Side-chain changes in a minibinder against a bacterial OsmC family peroxiredoxin

The target was a bacterial OsmC family peroxiredoxin with this sequence: MALAERRAEVVWEGGLARGTGRLTGGSGALGELPVSWPARTERPDGKTSPEELIAAAHAGCYAMALSHVLEGRETPPERLEVSAVCALDEIPDGVKISRVDLSVRGRVPGITAEDFRSAAEEAEQGCPVSNALRGNVDIRLEASLES

The starting design was a minibinder of 94 residues: GRPYSPAEAAAFRRRHPVNIAAFRSRQHERFRDMPGFDEDIFDRAFDRLEDEIFRTGRAGELERLWKTLDRARLAAFEAEMAPRMLELMRELQQ

The two are predicted to dock like this:
Amino acid sequence: MALAERRAEVVWEGGLARGTGRLTGGSGALGELPVSWPARTERPDGKTSPEELIAAAHAGCYAMALSHVLEGRETPPERLEVSAVCALDEIPDGVKISRVDLSVRGRVPGITAEDFRSAAEEAEQGCPVSNALRGNVDIRLEASLES
Amino acid sequence: GRPYSPAEAAAFRRRHPVNIAAFRSRQHERFRDMPGFDEDIFDRAFDRLEDEIFRTGRAGELERLWKTLDRARLAAFEAEMAPRMLELMRELQQ
């Protein structure tokens, strides 16, 4: 039995290049989000994409993982700013989500820069989204402690 | 290279639907901000360009570029096609 399940749905009309989609999540929190192939490959133009959604999921999961690690080290964060860039790359027979670049800037009283980077690395190892992607997607991490 | 028959063109499309869509997107991005740009005209022009790639024997070259991931040469191929796209869009607007 899974600890938790979450649902999403897309209604898609048309072919890949010329079609459009509307994405919703079961919680209601996502509202209704437009998706299209040009939004993935050209410009967002107010639409989302699988790459943006993966980046968002990874950033959110990572923030939670790092907060947990920092609490365990008795240096809870005042603030973590996490960003993610998810890349879609061409491959010989198609395209692939190939990389996520994670970046975190932390305000964490009582921690050294060295220990912050150590916590950041530990959090990446324990992040469930990282574990779902590892082995297929190149995950890169930069961590900086706010002075 | 050799022109593709209709059967070979259909097989090519079945093998490379995503790569064709990516090629289309890069052409679309080149022209979408042009004064007078029309989505329907672009779609029809791209369909014609694709057919010309099959008829003029360029599909094999394009397939090799995708398979080798030679980004610079693929970009050059796509840039070579851009004047023809513009010409086709202008013809279709008349």
């Amino acid at each position: 039995m899974a600890l938790a399940e979450r649902r999403a749905e897309v209604v898609w009309e048309g072919g890949l290049a010329r079609g459009t989609g509307r994405l919703t999540g079961g919680s209601g929190a996502l509202g209704e989000l437009p998706v299209s192939w040009p939004a993935r490959t050209e410009r967002p133009d107010g639409k989302t994409s699988p790459e943006e959604l993966i980046a968002a999921a990874h950033a959110g999961c990572y923030a939670m993982a790092l907060s947990h690690v920092l609490e365990g080290r008795e240096t809870p964060p005042e603030r973590l700013e996490v960003s993610a860039v998810c890349a879609l790359d061409e491959i010989p027979d198609g395209v692939k989500i190939s990389r996520v670049d994670l970046s975190v800037r932390g305000r964490v009283p009582g921690i050294t820069a060295e220990d912050f980077r150590s916590a950041a690395e530990e959090a990446e190892q324990g992040c469930p989204v990282s574990n779902a992607l590892r082995g297929n997607v190149d995950i890169r991490l930069e961590a900086s402690l706010e002075s | 290279g050799r022109p593709y028959s209709p059967a070979e063109a259909a097989a090519f499309r079945r093998r490379h639907p995503v790569n064709i869509a990516a090629f289309r997107s890069r052409q679309h991005e080149r022209f979408r901000d042009m004064p007078g740009f029309d989505e329907d005209i672009f779609d029809r022009a791209f369909d014609r360009l694709e057919d010309e790639i099959f008829r003029t024997g360029r599909a094999g070259e394009l397939e090799r570029l995708w398979k080798t991931l030679d980004r610079a040469r693929l970009a050059a191929f796509e840039a070579e096609m851009a004047p023809r796209m513009l010409e086709l869009m202008r013809e279709l607007q008349q």

All structures and outcomes described here were predicted by computation and, however plausible, have not been checked by measurement.

The first mutant carried S25->Q in helix 2 of the binder. Serine there made hydrogen bonds to target W37 and T41 and lay against target E42. The predicted effect was strongly negative, and the starting design remained the running best. The mutant could not be placed reliably on the target. Glutamine can also form hydrogen bonds, but it is considerably longer, and it probably did not fit where the helix approached the target so closely.

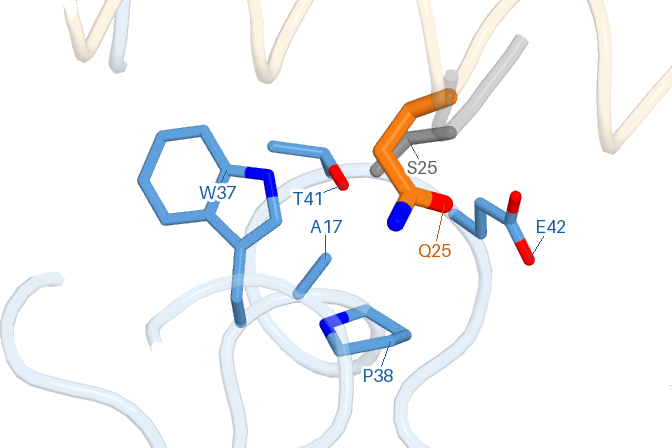
The binder change S25->Q, with the old side chain in gray, the new one in orange, and target residues including W37, T41 and E42 in blue. Each close-up shows one of several predicted models, with close polar atoms joined by dashes; a bond that most other predictions lack is treated as absent in the text.

In helix 5, R71->K replaced an arginine that formed a salt bridge with target E90. The modelled interaction was essentially unchanged, and the change was not kept. Lysine only grazed target D89, the salt bridge disappeared, and binder L69 lost its contact with E90. Since these losses cost so little, the bridge was probably not a main support of the interface.

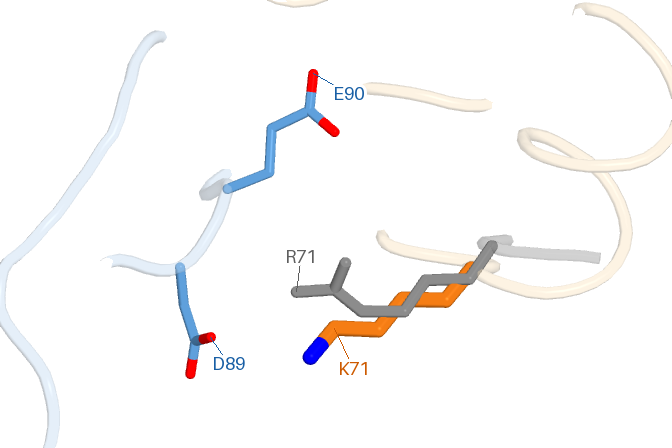
R71->K on the binder, shown with target D89 and E90.

The next mutant combined K67->Y in helix 4 with R71->H. Binder K67 had only brushed target P92 and D93, while R71 paired with target E90. This was a much poorer predicted binder, and both changes were dropped. No dependable bound arrangement emerged, so there were no new contacts to explain the result, and the damage could not be assigned to either change alone.

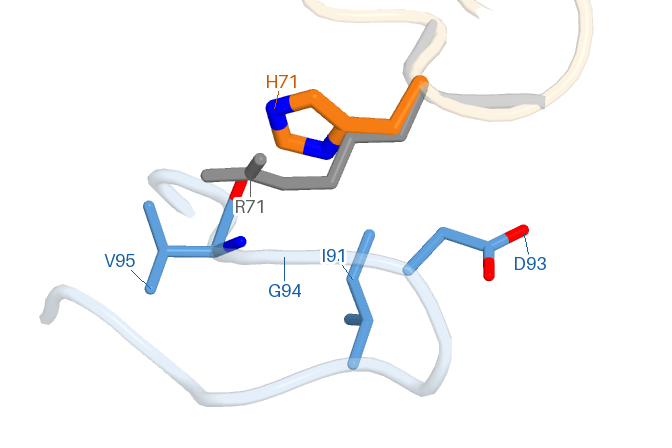
R71->H with target I91, D93, G94 and V95, the old binder superimposed on the new pose.

The change D43->L fell in helix 3, where the binder's aspartate rested against target R18 and formed a salt bridge with it. The calculation strongly disfavored the mutant, so D43 stayed. The position of the binder on the target became uncertain. Leucine is broadly similar to aspartate in shape but has no charge, which suggests that the carboxylate was what suited the neighboring arginine.

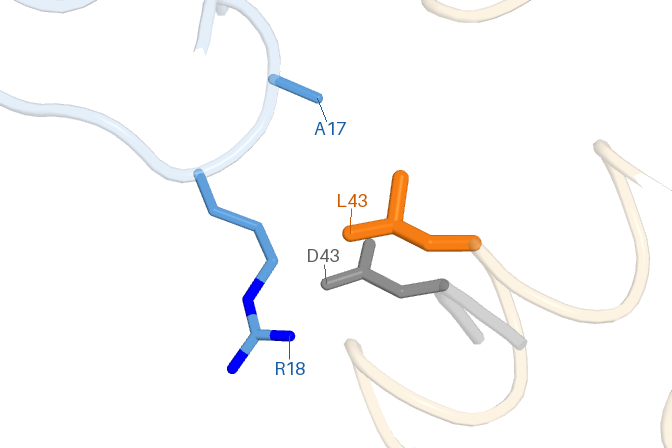
Binder D43->L beside target A17 and R18.

At the same position, D43->P exchanged the partner of target R18 for proline. The modelled interaction became far weaker than that of the running best, and the change was discarded. Again the complex had no well-defined geometry. Proline may have distorted helix 3, since it lacks a backbone amide hydrogen, but the simplest explanation covering both leucine and proline is loss of the negative charge.

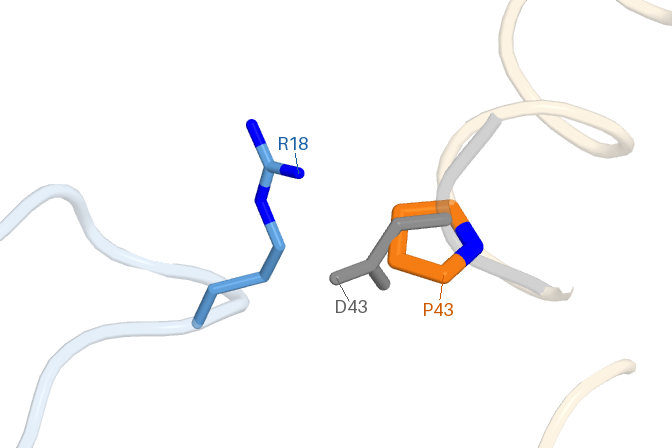
Binder D43->P beside target R18.

With R71->D, the binder residue that had paired with target E90 was reversed in charge. This was computed to be highly unfavorable, and arginine was retained. The model gave no trustworthy placement for the mutant. The lysine mutant had shown that the bridge itself could be spared, so a likelier cause was the introduced aspartate, which could have repelled E90 or unsettled helix 5.

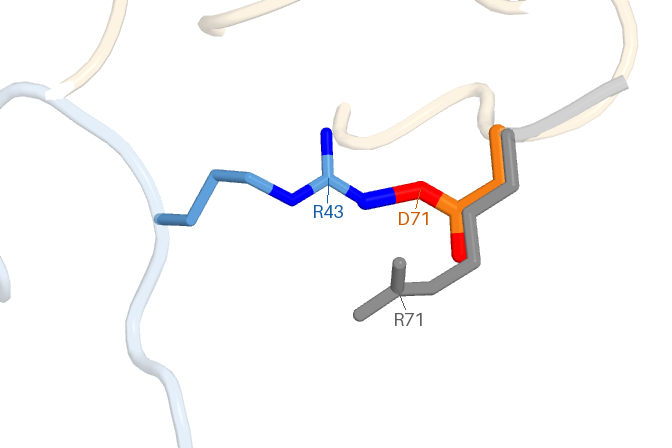
R71->D with target R43, the old binder overlaid on the new pose.

Back in helix 2, A22->L enlarged an alanine that made only glancing contact with target W37 and E90. The predicted effect was positive, and this mutant became the running best. Leucine packed against target W37, T41, E90 and V95. Its branched, nonpolar side chain probably filled space that a methyl group had left open, covering hydrophobic surface on the tryptophan and valine.

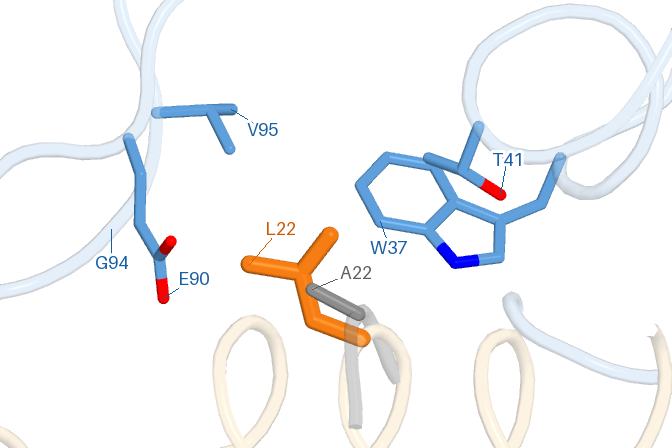
Binder A22->L among target W37, T41, E90, G94 and V95.

On the design carrying L22, D33->W altered a loop residue just after helix 2 that formed a salt bridge with target R43. The result was a far poorer predicted binder, and it was set aside. No reliable picture of its interface was obtained. Tryptophan can stack against arginine, but here it apparently could not substitute for the charge pair, and its bulk may have added to the difficulty.

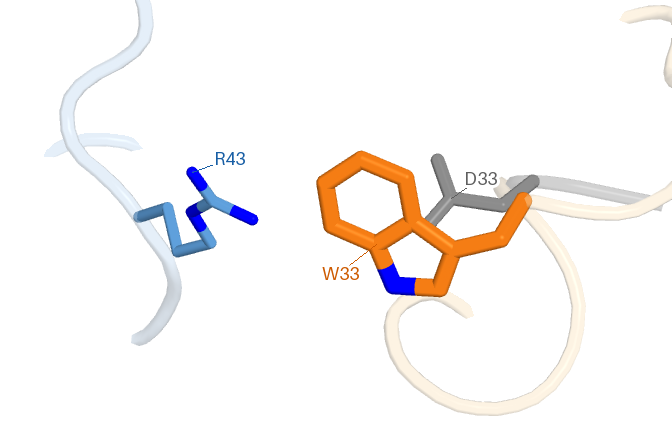
The binder change D33->W next to target R43.

The change H28->R replaced a helix 2 histidine that lay against target E42 and hydrogen bonded to it. The modelled interaction got weaker, so H28 was kept. Arginine still touched E42 and now formed a salt bridge with it. Binder S25 also gained a hydrogen bond to E42, and binder A21 reached target A17, but binder E29 came close to the like charge of E42. That repulsion, or the cost of confining a long, flexible side chain, may have outweighed the gains. An added salt bridge need not improve an interface.

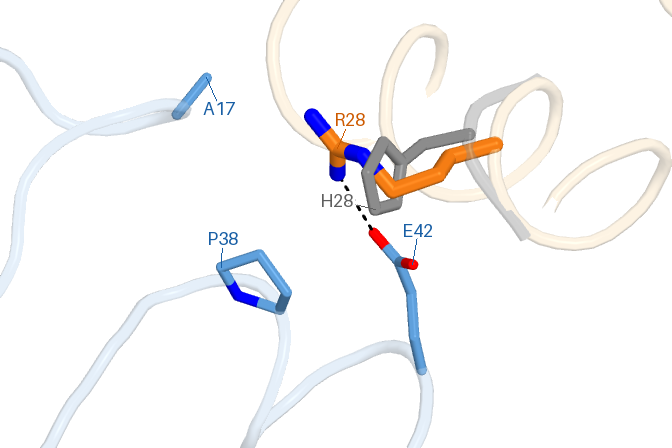
H28->R on the binder, with target A17, P38 and E42.

Near the start of helix 2, V18->P replaced a valine that sat against target W37, G94 and V95. The calculation was about neutral toward this change, and valine stayed in the running best. Proline kept the contacts with G94 and V95 but not with W37. Binder L22 also lost its packing against W37 and V95, and binder R71 lost its bridge to target E90. The contacts did not explain why these losses were tolerated, although proline is generally easier to accommodate at the beginning of a helix than in its middle.

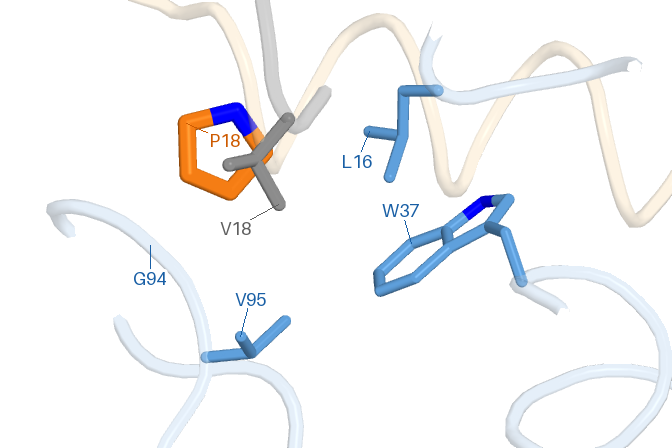
Binder V18->P with target L16, W37, G94 and V95.

Another helix 2 mutant carried R24->W. The binder's arginine touched target A17 and lay near the positive charge of target R18. The change was computed to be favorable, and W24 joined L22 in the running best. Tryptophan packed against target A17, R18 and P38. It probably helped both by removing a repulsion and by offering a broad ring to the proline and arginine, though this mutant could not separate those effects.

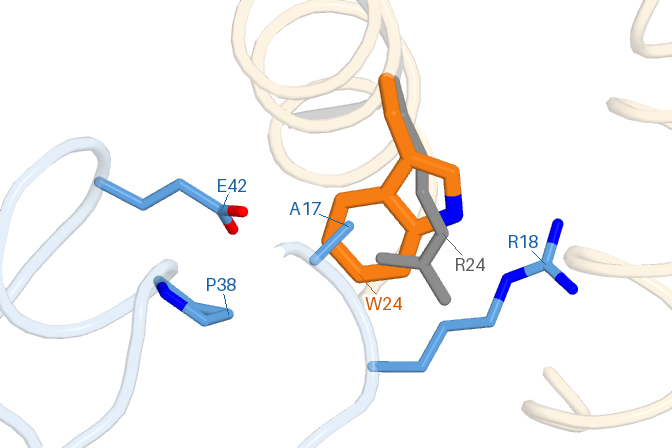
Binder R24->W alongside target A17, R18, P38 and E42.

At the end of helix 2, R32->D reversed the charge of an arginine that formed salt bridges with target E42 and D45 while lying against the like-charged target R43. The predicted effect was negligible, and the change was not carried forward. Aspartate paired with R43 but sat close to the negative E42, and binder D33 lost its own bridge to R43. On this patch of mixed charge, one set of attractions and repulsions seems to have been traded for another of similar worth.

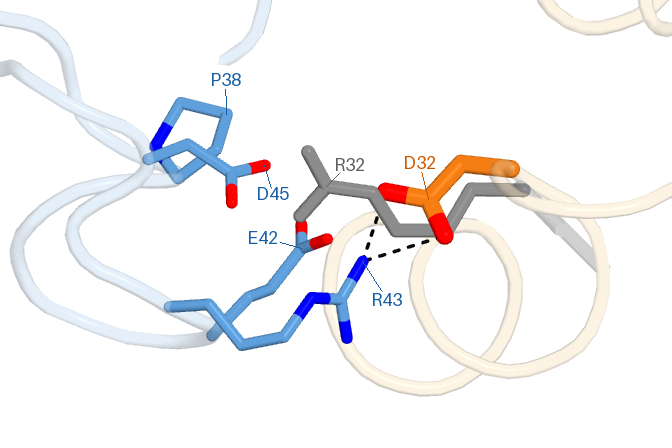
R32->D on the binder, with target P38, E42, R43 and D45.

The change L22->N put a polar amide in place of the leucine, which in the current running best touched target W37, T41 and E90. It was disfavored by the calculation, and leucine remained. Asparagine contacted W37 and hydrogen bonded to it, but the hydrogen bonds from the binder's A21 backbone to W37 and from binder S25 to W37 and T41 were lost. New contacts from S25 to target P38 and from binder E29 to target R43, the latter including a salt bridge, did not compensate. Together with the alanine result, this suggested that position 22 needed nonpolar bulk that left the neighboring hydrogen bonds undisturbed.

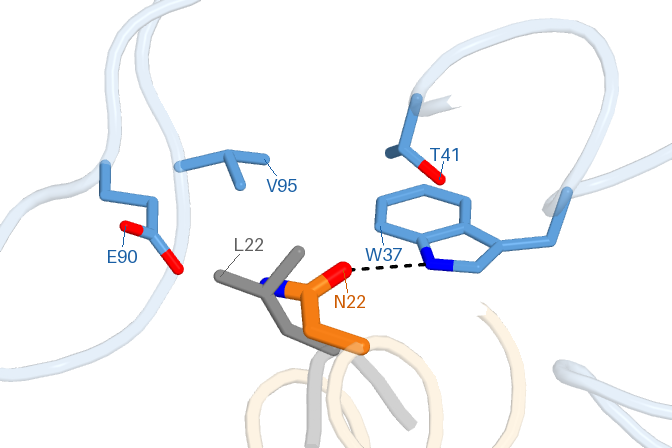
Binder L22->N with target W37, T41, E90 and V95.

A further mutant combined R26->Q in helix 2 with K67->E in helix 4. Binder R26 formed a salt bridge with target E90, whereas K67 only skimmed target P92. The pair gave a better predicted binder, and both changes entered the running best. Q26 made no persistent contact with the target, E67 remained at the fringe of P92, and binder L22 no longer touched E90. These contacts did not account for the gain. Both changes made the binder less positive, which might have mattered, but neither was tested alone and neither could be given the credit.

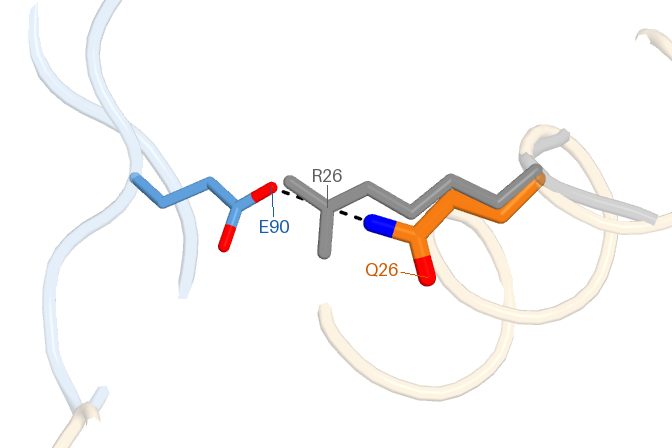
The binder change R26->Q, shown with target E90.

In the loop after helix 2, D33->L replaced the aspartate that paired with target R43. The modelled interaction became much weaker, and the change was rejected. Leucine found no lasting contact with the target. Both leucine and tryptophan removed an acidic partner of R43, whereas the tolerated R32->D mutant had supplied a substitute when the D33 bridge broke. A carboxylate near R43 therefore appeared to be the important feature.

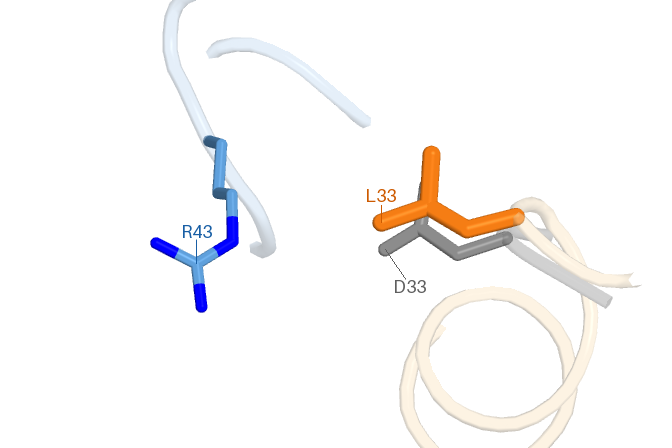
Binder D33->L next to target R43.

The best design overall carried A22->L, R24->W, R26->Q and K67->E. It was a far better predicted binder than the starting design, and its interface was modelled with confidence.

Its sequence was: GRPYSPAEAAAFRRRHPVNIALFWSQQHERFRDMPGFDEDIFDRAFDRLEDEIFRTGRAGELERLWETLDRARLAAFEAEMAPRMLELMRELQQ

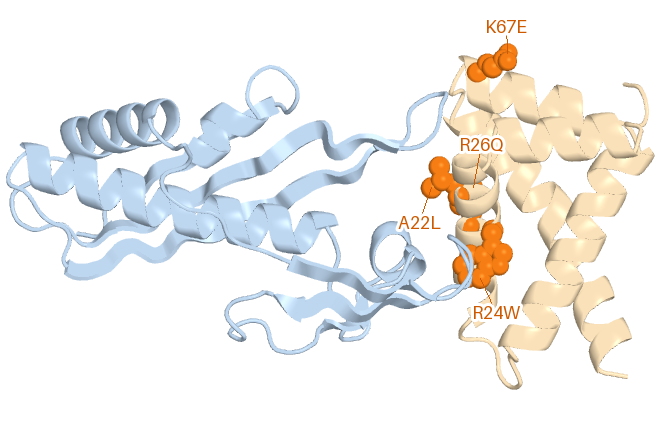
The whole final complex, with the target in pale blue, the binder in pale orange, and the side chains that differ from the start as orange spheres.

For this target, the predictions favored a binder whose helix 2 covered the surface around target W37 with nonpolar side chains. In the final design, binder V18 and L22 lay against target W37 and V95, A21 met target L16 and W37, and the ring of W24 spread over target A17, R18, W37 and P38. Leucine was preferred to alanine or asparagine at position 22, and tryptophan to arginine at position 24. Beside this patch, the predictions favored compact polar residues, with S25 hydrogen bonding to target W37 and T41, and H28 to target E42. Binder N19 and L69 contacted the target loop around P92, but were never varied.

The predictions also favored acidic partners for the target's arginines, with binder D33 facing target R43, and binder D43, accompanied by the untested D47, facing target R18. Salt bridges to target E90 appeared dispensable, position 32 accepted either charge, and Q26 with E67 was favored as a pair. The changes to avoid, according to the calculation, were uncharged replacements for D33 or D43, longer side chains at positions 25 and 28, a polar residue at 22, aspartate at 71, and the combination of Y67 with H71.